# Fitting a nanobody to a helical surface of a Hamiltosporidium glutaredoxin

The site on this putative glutaredoxin from Hamiltosporidium mixes proline, leucine and phenylalanine side chains with the amides of asparagine and glutamine. A binder has to cover the nonpolar groups without stranding the polar ones, which need hydrogen-bond partners once water is displaced. All structures and binding effects described here were computed, and none has been tested by experiment.

Target, possibly one domain of the protein: MKIQNKMENREVEIQENEKLEKELEEKLQENENIMLGKEICPFTTAAQDLLKQREISYKYYPKESNPLLTQAISSLHGGKTFPQVFLKKKYIGGLNEMQIYFNADCNNREE

Starting nanobody: QVQLQESGGGLVQPGGSLRLSCAASGTTGIIIYMGWYRQAPGKERELVASILGSDYPEYAESVEGRFTISRDNVKNTLYLQMNSLKPEDTAMYYCRDIFSDSWGQGTQVTVSS

Co-folded model of the target and the binder:
Amino acid sequence: MKIQNKMENREVEIQENEKLEKELEEKLQENENIMLGKEICPFTTAAQDLLKQREISYKYYPKESNPLLTQAISSLHGGKTFPQVFLKKKYIGGLNEMQIYFNADCNNREE
Amino acid sequence: QVQLQESGGGLVQPGGSLRLSCAASGTTGIIIYMGWYRQAPGKERELVASILGSDYPEYAESVEGRFTISRDNVKNTLYLQMNSLKPEDTAMYYCRDIFSDSWGQGTQVTVSS
């Protein structure tokens, strides 16, 4: 039945979103500052160095062992590059967005 | 917006050396990803070297081993040390803040006998 298949597909999508939201929420409850990164990636390493220089504590998650978190950030926030960063539970984005974020603090608030 | 000013170009004989500098100023203050580009007459602008953060340089194959990119975070200055220069290195050299897509005005390097 085409109507039944459409309803079943929507139910699967709702369950997948709830699973993704739960995954991200659990990670953010463990640490308000998190980074999803890629092994052997200069951009990920540069982002880690930036947070260390700013003395910001964070939890690192490699994409290679965190497929659900990777899918959650891509699906819920559109983040498809690496790294992907949250600060104070707020989605920042990748290294370019980190540059914008920290430069806004230096020159006045942007938010 | 960041402002970039190149210096250090000039006329040099083959086998010689030059050191280019790029001073960065403006309201941003943090620049994470910078590069040196060059454009020879009649050619497209090409990446010569880039540096991500302070420790992750990359080089075009044509300059690897001869050129060294570095930066001084205290002076907020990007450098390109160019050794063993060849006539094919003749070009206008540009500094770029890669994330903001900001360019300097360029400095000419001419390698001729």

Numbering is sequential along each chain and follows no antibody scheme. In the starting model, nanobody Ile32 in CDR1 and Phe99 in CDR3 lay against target Leu95 and Gln99, while nanobody Tyr33, Leu52 and Phe99 gathered around target Phe43. All mutations were in the nanobody, and each trial was compared with the baseline, the best design up to that point.

## 1. Gly29 to Phe, Ile32 to Leu, Asp101 to Asn

Changing Gly29 to Phe, Ile32 to Leu and Asp101 to Asn gave a predicted loss. In CDR1, Gly29 had grazed target Asn103, and Ile32 had contacted target Leu95 and Gln99. Asp101 in CDR3 had no stable partner. The variant could not be placed reliably, leaving the cause unresolved.

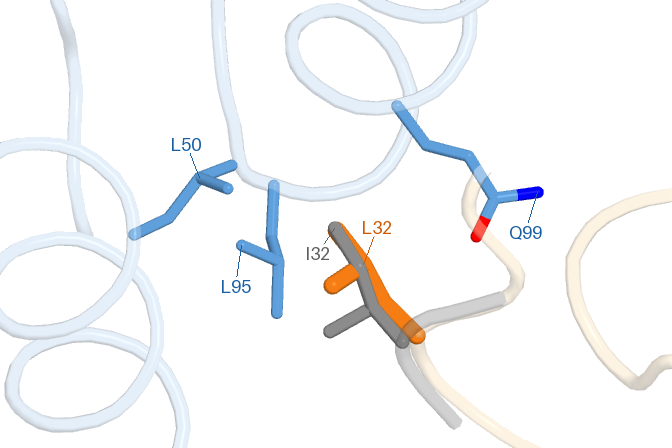
Ile32 to Leu near target Leu50, Leu95 and Gln99, with the old side chain gray, the new one orange and target residues blue. In every panel, a dashed line is a polar contact in that particular model; the description keeps to bonds found in a majority of the models.

## 2. Leu52 to Ile

Mutating Leu52 to Ile in CDR2 left computed binding essentially unchanged. Leucine had covered target Pro42, Phe43 and Ala46, whereas isoleucine, which branches closer to the backbone, kept only Phe43. Nanobody Asp55 also came near the like-charged target Asp49. The starting design remained the baseline.

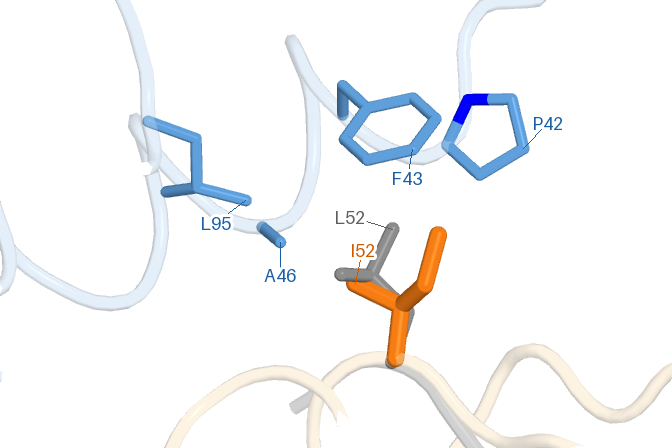
Leu52 to Ile beside target Pro42, Phe43, Ala46 and Leu95.

## 3. Gly29 to Tyr

Gly29 to Tyr was predicted to boost binding. Where glycine had only brushed target Asn103, tyrosine packed against it, plausibly because a flat ring suits the face of an amide. Elsewhere, nanobody Ile30 reached target Arg54, and nanobody Asp97 formed a hydrogen bond to target Gln99. The gain came despite a close approach of nanobody Asp55 to target Asp49, and this variant became the baseline.

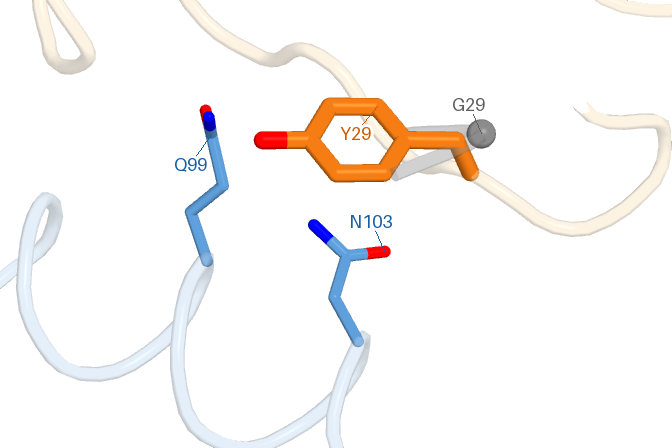
Gly29 to Tyr with target Gln99 and Asn103.

## 4. Tyr29 to Leu, Ile32 to Thr, Asp97 to Ala

With Tyr29 to Leu, Ile32 to Thr and Asp97 to Ala, computed binding went down sharply. The mutations removed the ring against target Asn103, put a hydroxyl where isoleucine had met target Leu95, and deleted the carboxylate bonded to target Gln99. Any of these could have been costly, but no dependable model of the complex emerged.

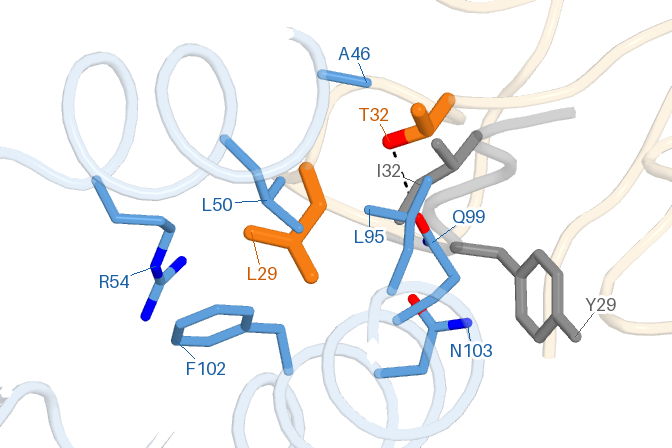
Ile32 to Thr and Tyr29 to Leu amid target residues including Leu50, Leu95, Gln99 and Asn103.

## 5. Ile32 to Leu, Leu52 to Ile, Asp55 to Ser

The combination of Ile32 to Leu, Leu52 to Ile and Asp55 to Ser produced a predicted gain. Leu32 kept the packing against target Leu95 and Gln99 and the backbone hydrogen bond to the latter, and it extended to target Leu50. Neutral Ser55 ended the like-charge pairing with target Asp49. Meanwhile, Ile52 held target Pro42 and Phe43 but gave up Ala46, and nanobody Ile30 left target Arg54.

Fuller nonpolar packing and relief of repulsion were both plausible contributors, though neither was isolated. All three mutations entered the baseline, including the Leu32 that had been part of the loss in trial 1.

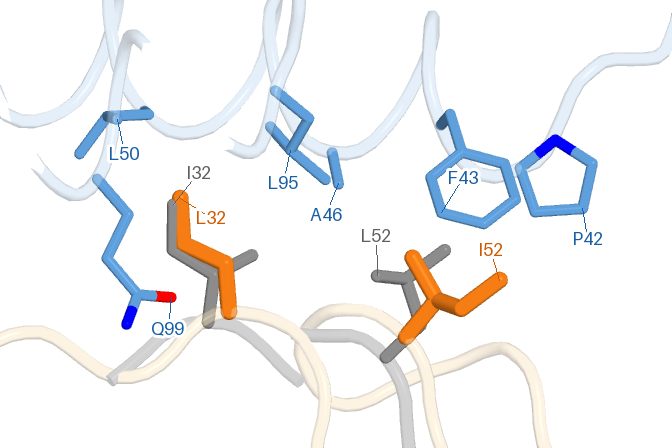
Ile32 to Leu and Leu52 to Ile with target Pro42, Phe43, Ala46, Leu50, Leu95 and Gln99.

## 6. Tyr29 to Phe, Leu32 to Val, Tyr33 to Phe

Introducing Tyr29 to Phe, Leu32 to Val and Tyr33 to Phe was predicted to diminish binding. The shorter Val32 retained target Leu95 and Gln99 but no longer reached Leu50. Phe29 made a backbone hydrogen bond to target Asn103 in place of the earlier packing, and Phe33 stayed against target Phe43. Reduced packing may explain the loss, although the missing hydroxyls could also have mattered.

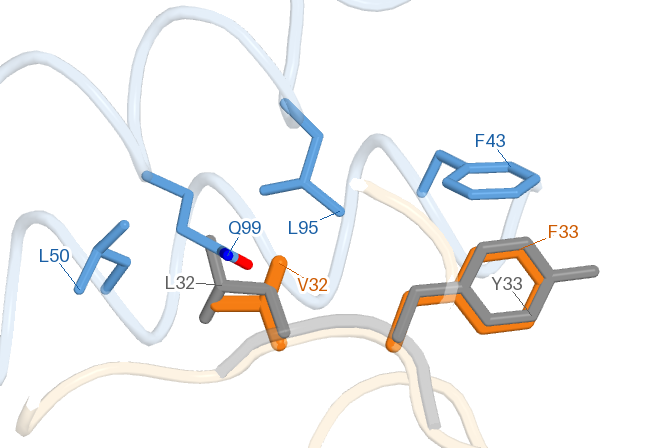
Leu32 to Val and Tyr33 to Phe near target Phe43, Leu50, Leu95 and Gln99.

## 7. Tyr29 to Arg, Ile30 to Pro, Tyr33 to Asp

A large predicted loss followed Tyr29 to Arg, Ile30 to Pro and Tyr33 to Asp. Charged groups replaced the rings that had rested on target Asn103 and Phe43. Proline, which restricts the backbone and lacks an amide hydrogen, took a position whose backbone had bonded to target Asn103. These explanations remained conjectural because the variant's placement was uncertain.

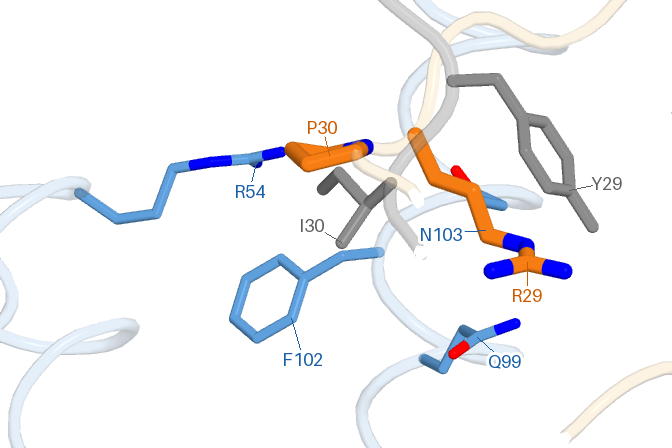
Ile30 to Pro and Tyr29 to Arg, overlaid on the baseline pose, with target Arg54, Gln99, Phe102 and Asn103.

## 8. Tyr29 to Phe, Leu32 to Trp, Tyr33 to Thr

Computed binding fell steeply with Tyr29 to Phe, Leu32 to Trp and Tyr33 to Thr, and no reliable binding arrangement was found. Tryptophan may have been too bulky for the space leucine had filled by target Leu50 and Leu95, and threonine too short to cover target Phe43. The ring against target Asn103 also lost its hydroxyl.

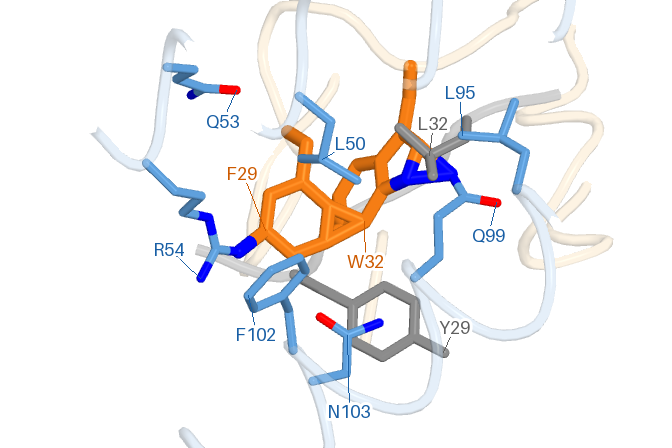
Leu32 to Trp and Tyr29 to Phe among target residues including Leu50, Leu95, Gln99 and Asn103.

## 9. Ile31 to Leu, Leu32 to Val, Ile52 to Ala

Ile31 to Leu, Leu32 to Val and Ile52 to Ala were together predicted to diminish binding greatly. Ile31 had only skimmed target Gln99, but the other mutations shortened side chains that had covered target Leu50 and Leu95 on one side and Pro42 and Phe43 on the other. Underfilling both patches was a plausible cause, though the model was too uncertain to show it.

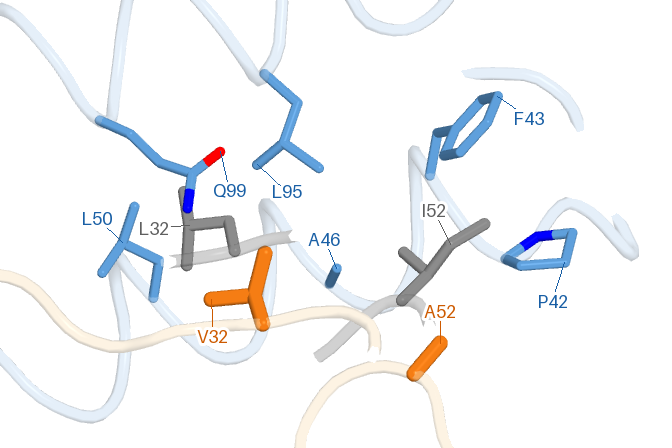
Leu32 to Val and Ile52 to Ala with target Pro42, Phe43, Ala46, Leu50, Leu95 and Gln99.

## 10. Phe99 to Met

The single mutation Phe99 to Met caused a large predicted loss. This CDR3 ring had bridged target Phe43, Leu95, Asn96 and Gln99, and without it the nanobody had no well-defined position on the target. Methionine is also nonpolar, so the rigid, broad shape of the ring probably mattered as well as its hydrophobicity.

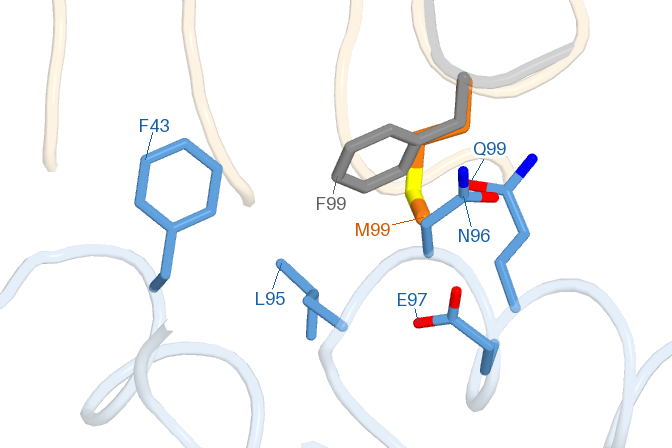
Phe99 to Met, overlaid on the baseline pose, with target Phe43, Leu95, Asn96, Glu97 and Gln99.

## 11. Phe99 to His

With Phe99 to His, computed binding went far down, and again the complex could not be modelled with confidence. Histidine is flat and aromatic but smaller and more polar, which probably suited target Phe43 and Leu95 poorly. Together with the methionine result, this suggested a need for a ring that was both broad and nonpolar.

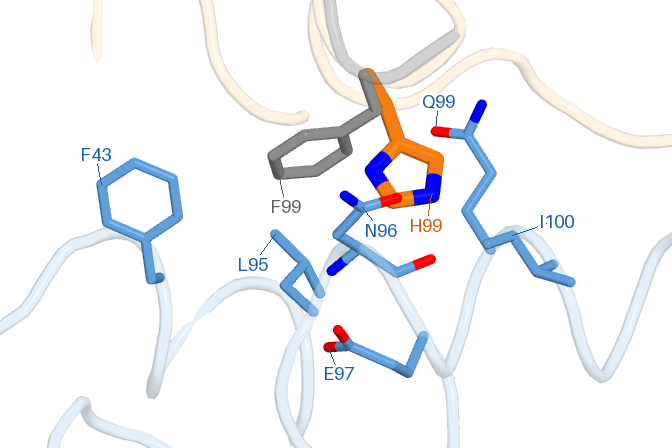
Phe99 to His, overlaid on the baseline pose, near target residues including Phe43, Leu95, Asn96 and Gln99.

## 12. Pro57 to Thr

Pro57 to Thr made no appreciable difference to predicted binding. Neither residue made lasting contact from this CDR2 position. Nanobody Ile30 gained packing against target Phe102 while nanobody Tyr56 lost target Thr45, changes that may have offset each other. The baseline kept proline.

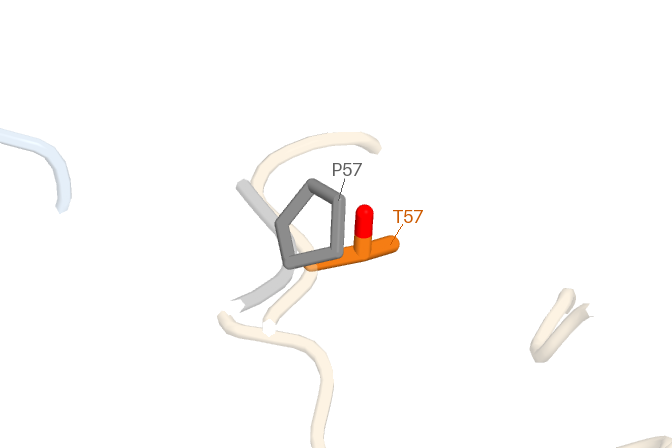
Pro57 to Thr, with no target residue close enough to be drawn.

## 13. Thr28 to Asn, Ile52 to Leu, Ser55 to Asp

Combining Thr28 to Asn with the reversions Ile52 to Leu and Ser55 to Asp led to a large predicted loss. Yet Leu52 regained target Ala46, and Asn28 in CDR1 added a glancing contact with target Cys106 to that with Asn103. The contacts did not explain the result. Renewed repulsion from target Asp49 was conceivable, but Asp55 showed no persistent contact here.

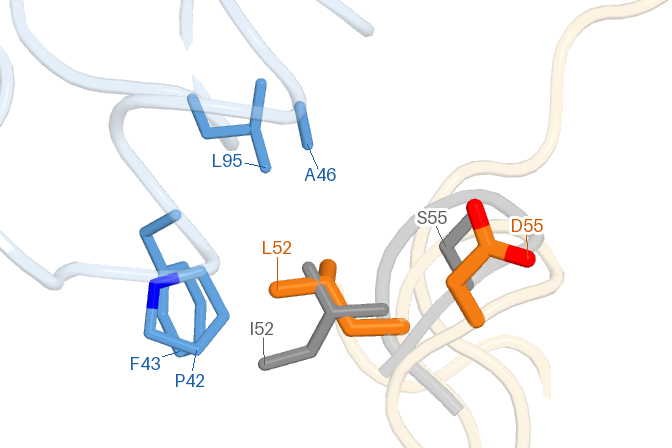
Ile52 to Leu and Ser55 to Asp, with target Pro42, Phe43, Ala46 and Leu95.

## 14. Leu32 to Phe

On its own, Leu32 to Phe was predicted to diminish binding severely and left no trustworthy pose. Leucine had fitted against target Leu50, Leu95 and Gln99, and a larger, rigid ring may have crowded them and disturbed the backbone hydrogen bond to Gln99. The loss with the tryptophan variant in trial 8 was consistent with such a size limit.

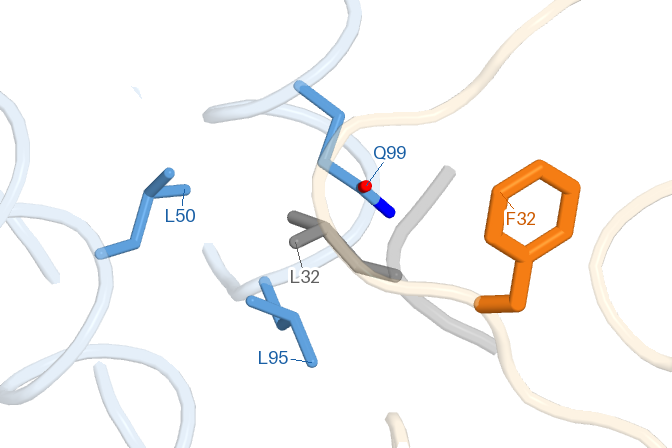
Leu32 to Phe beside target Leu50, Leu95 and Gln99.

## 15. Ile30 to Leu

Computed binding stayed about level after Ile30 to Leu. Leucine preserved the backbone hydrogen bond to target Asn103 and added packing against target Leu50 and Phe102. The extra nonpolar contact brought no clear predicted benefit, so the baseline retained isoleucine.

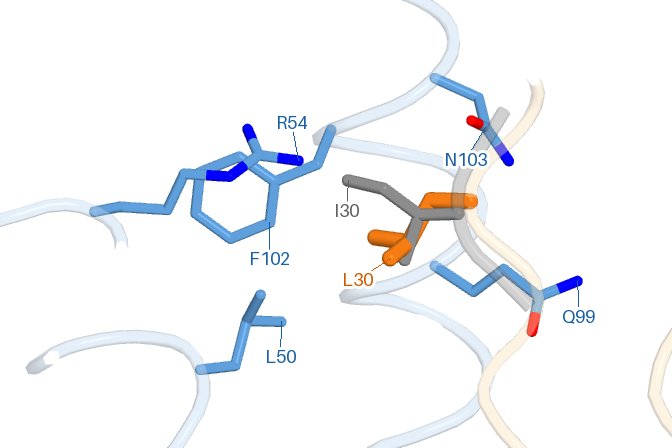
Ile30 to Leu with target Leu50, Arg54, Gln99, Phe102 and Asn103.

## 16. Thr28 to Gln, Ile31 to Thr, Pro57 to Thr

With Thr28 to Gln, Ile31 to Thr and Pro57 to Thr, computed binding went up, and the variant became the baseline. Gln28 lightly touched target Cys106 as well as Asn103, Thr31 stayed in slight contact with target Gln99, and Thr57 had no stable partner. Nanobody Ile30 gained target Phe102 and nanobody Tyr56 lost target Thr45, but Pro57 to Thr alone had made that exchange without a gain. The CDR1 mutations therefore probably contributed, in a way the contacts did not reveal.

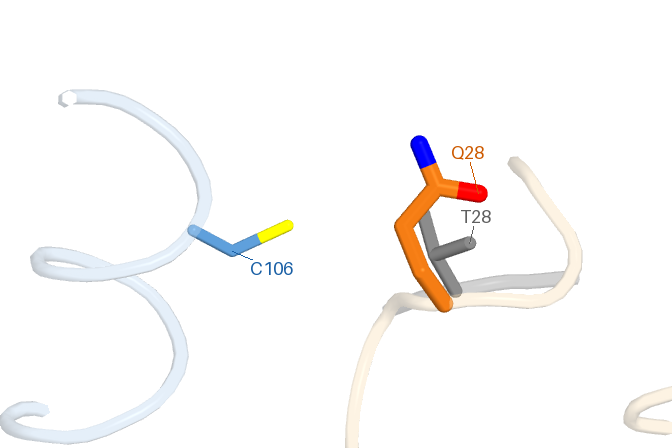
Thr28 to Gln near target Cys106.

## What the predictions favored at this site

The design from trial 16 was the best overall, with a confidently modelled interface and a large predicted gain over the start. It carried Tyr29 from trial 3, Leu32, Ile52 and Ser55 from trial 5, and Gln28, Thr31 and Thr57 from trial 16.

Final nanobody: QVQLQESGGGLVQPGGSLRLSCAASGTQYITLYMGWYRQAPGKERELVASIIGSSYTEYAESVEGRFTISRDNVKNTLYLQMNSLKPEDTAMYYCRDIFSDSWGQGTQVTVSS

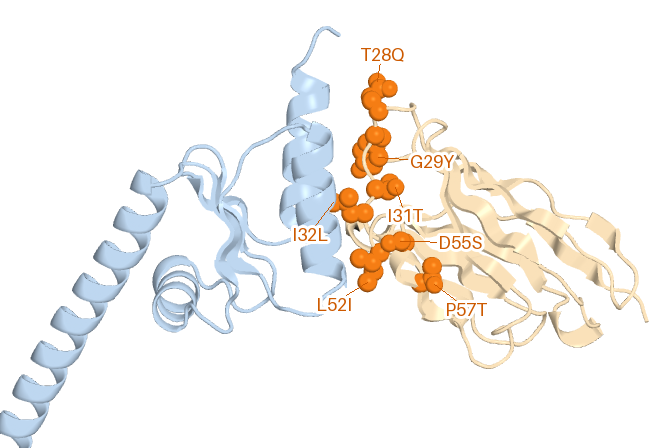
The final complex, with the target pale blue, the nanobody pale orange and side chains that differ from the start as orange spheres.

The predictions favored a nonpolar core built on nanobody Phe99, spanning target Phe43 and Leu95, and a medium-sized aliphatic residue at position 32, where leucine reached target Leu50. Nanobody Tyr33 and Ile52 completed the cover over target Phe43. The target's amides were met by Tyr29 packing on Asn103, by backbone hydrogen bonds from positions 30 and 32 to Asn103 and Gln99 respectively, and by Asp97 bonding to Gln99. Position 30 accepted either isoleucine or leucine.

The clearest things to avoid were methionine or histidine at nanobody position 99 and an aromatic ring at position 32. With less certainty, because the mutations came in groups, the predictions also disfavored smaller residues at positions 32 and 52, charged replacements for Tyr29 and Tyr33, proline at position 30, and an acid at position 55 near target Asp49.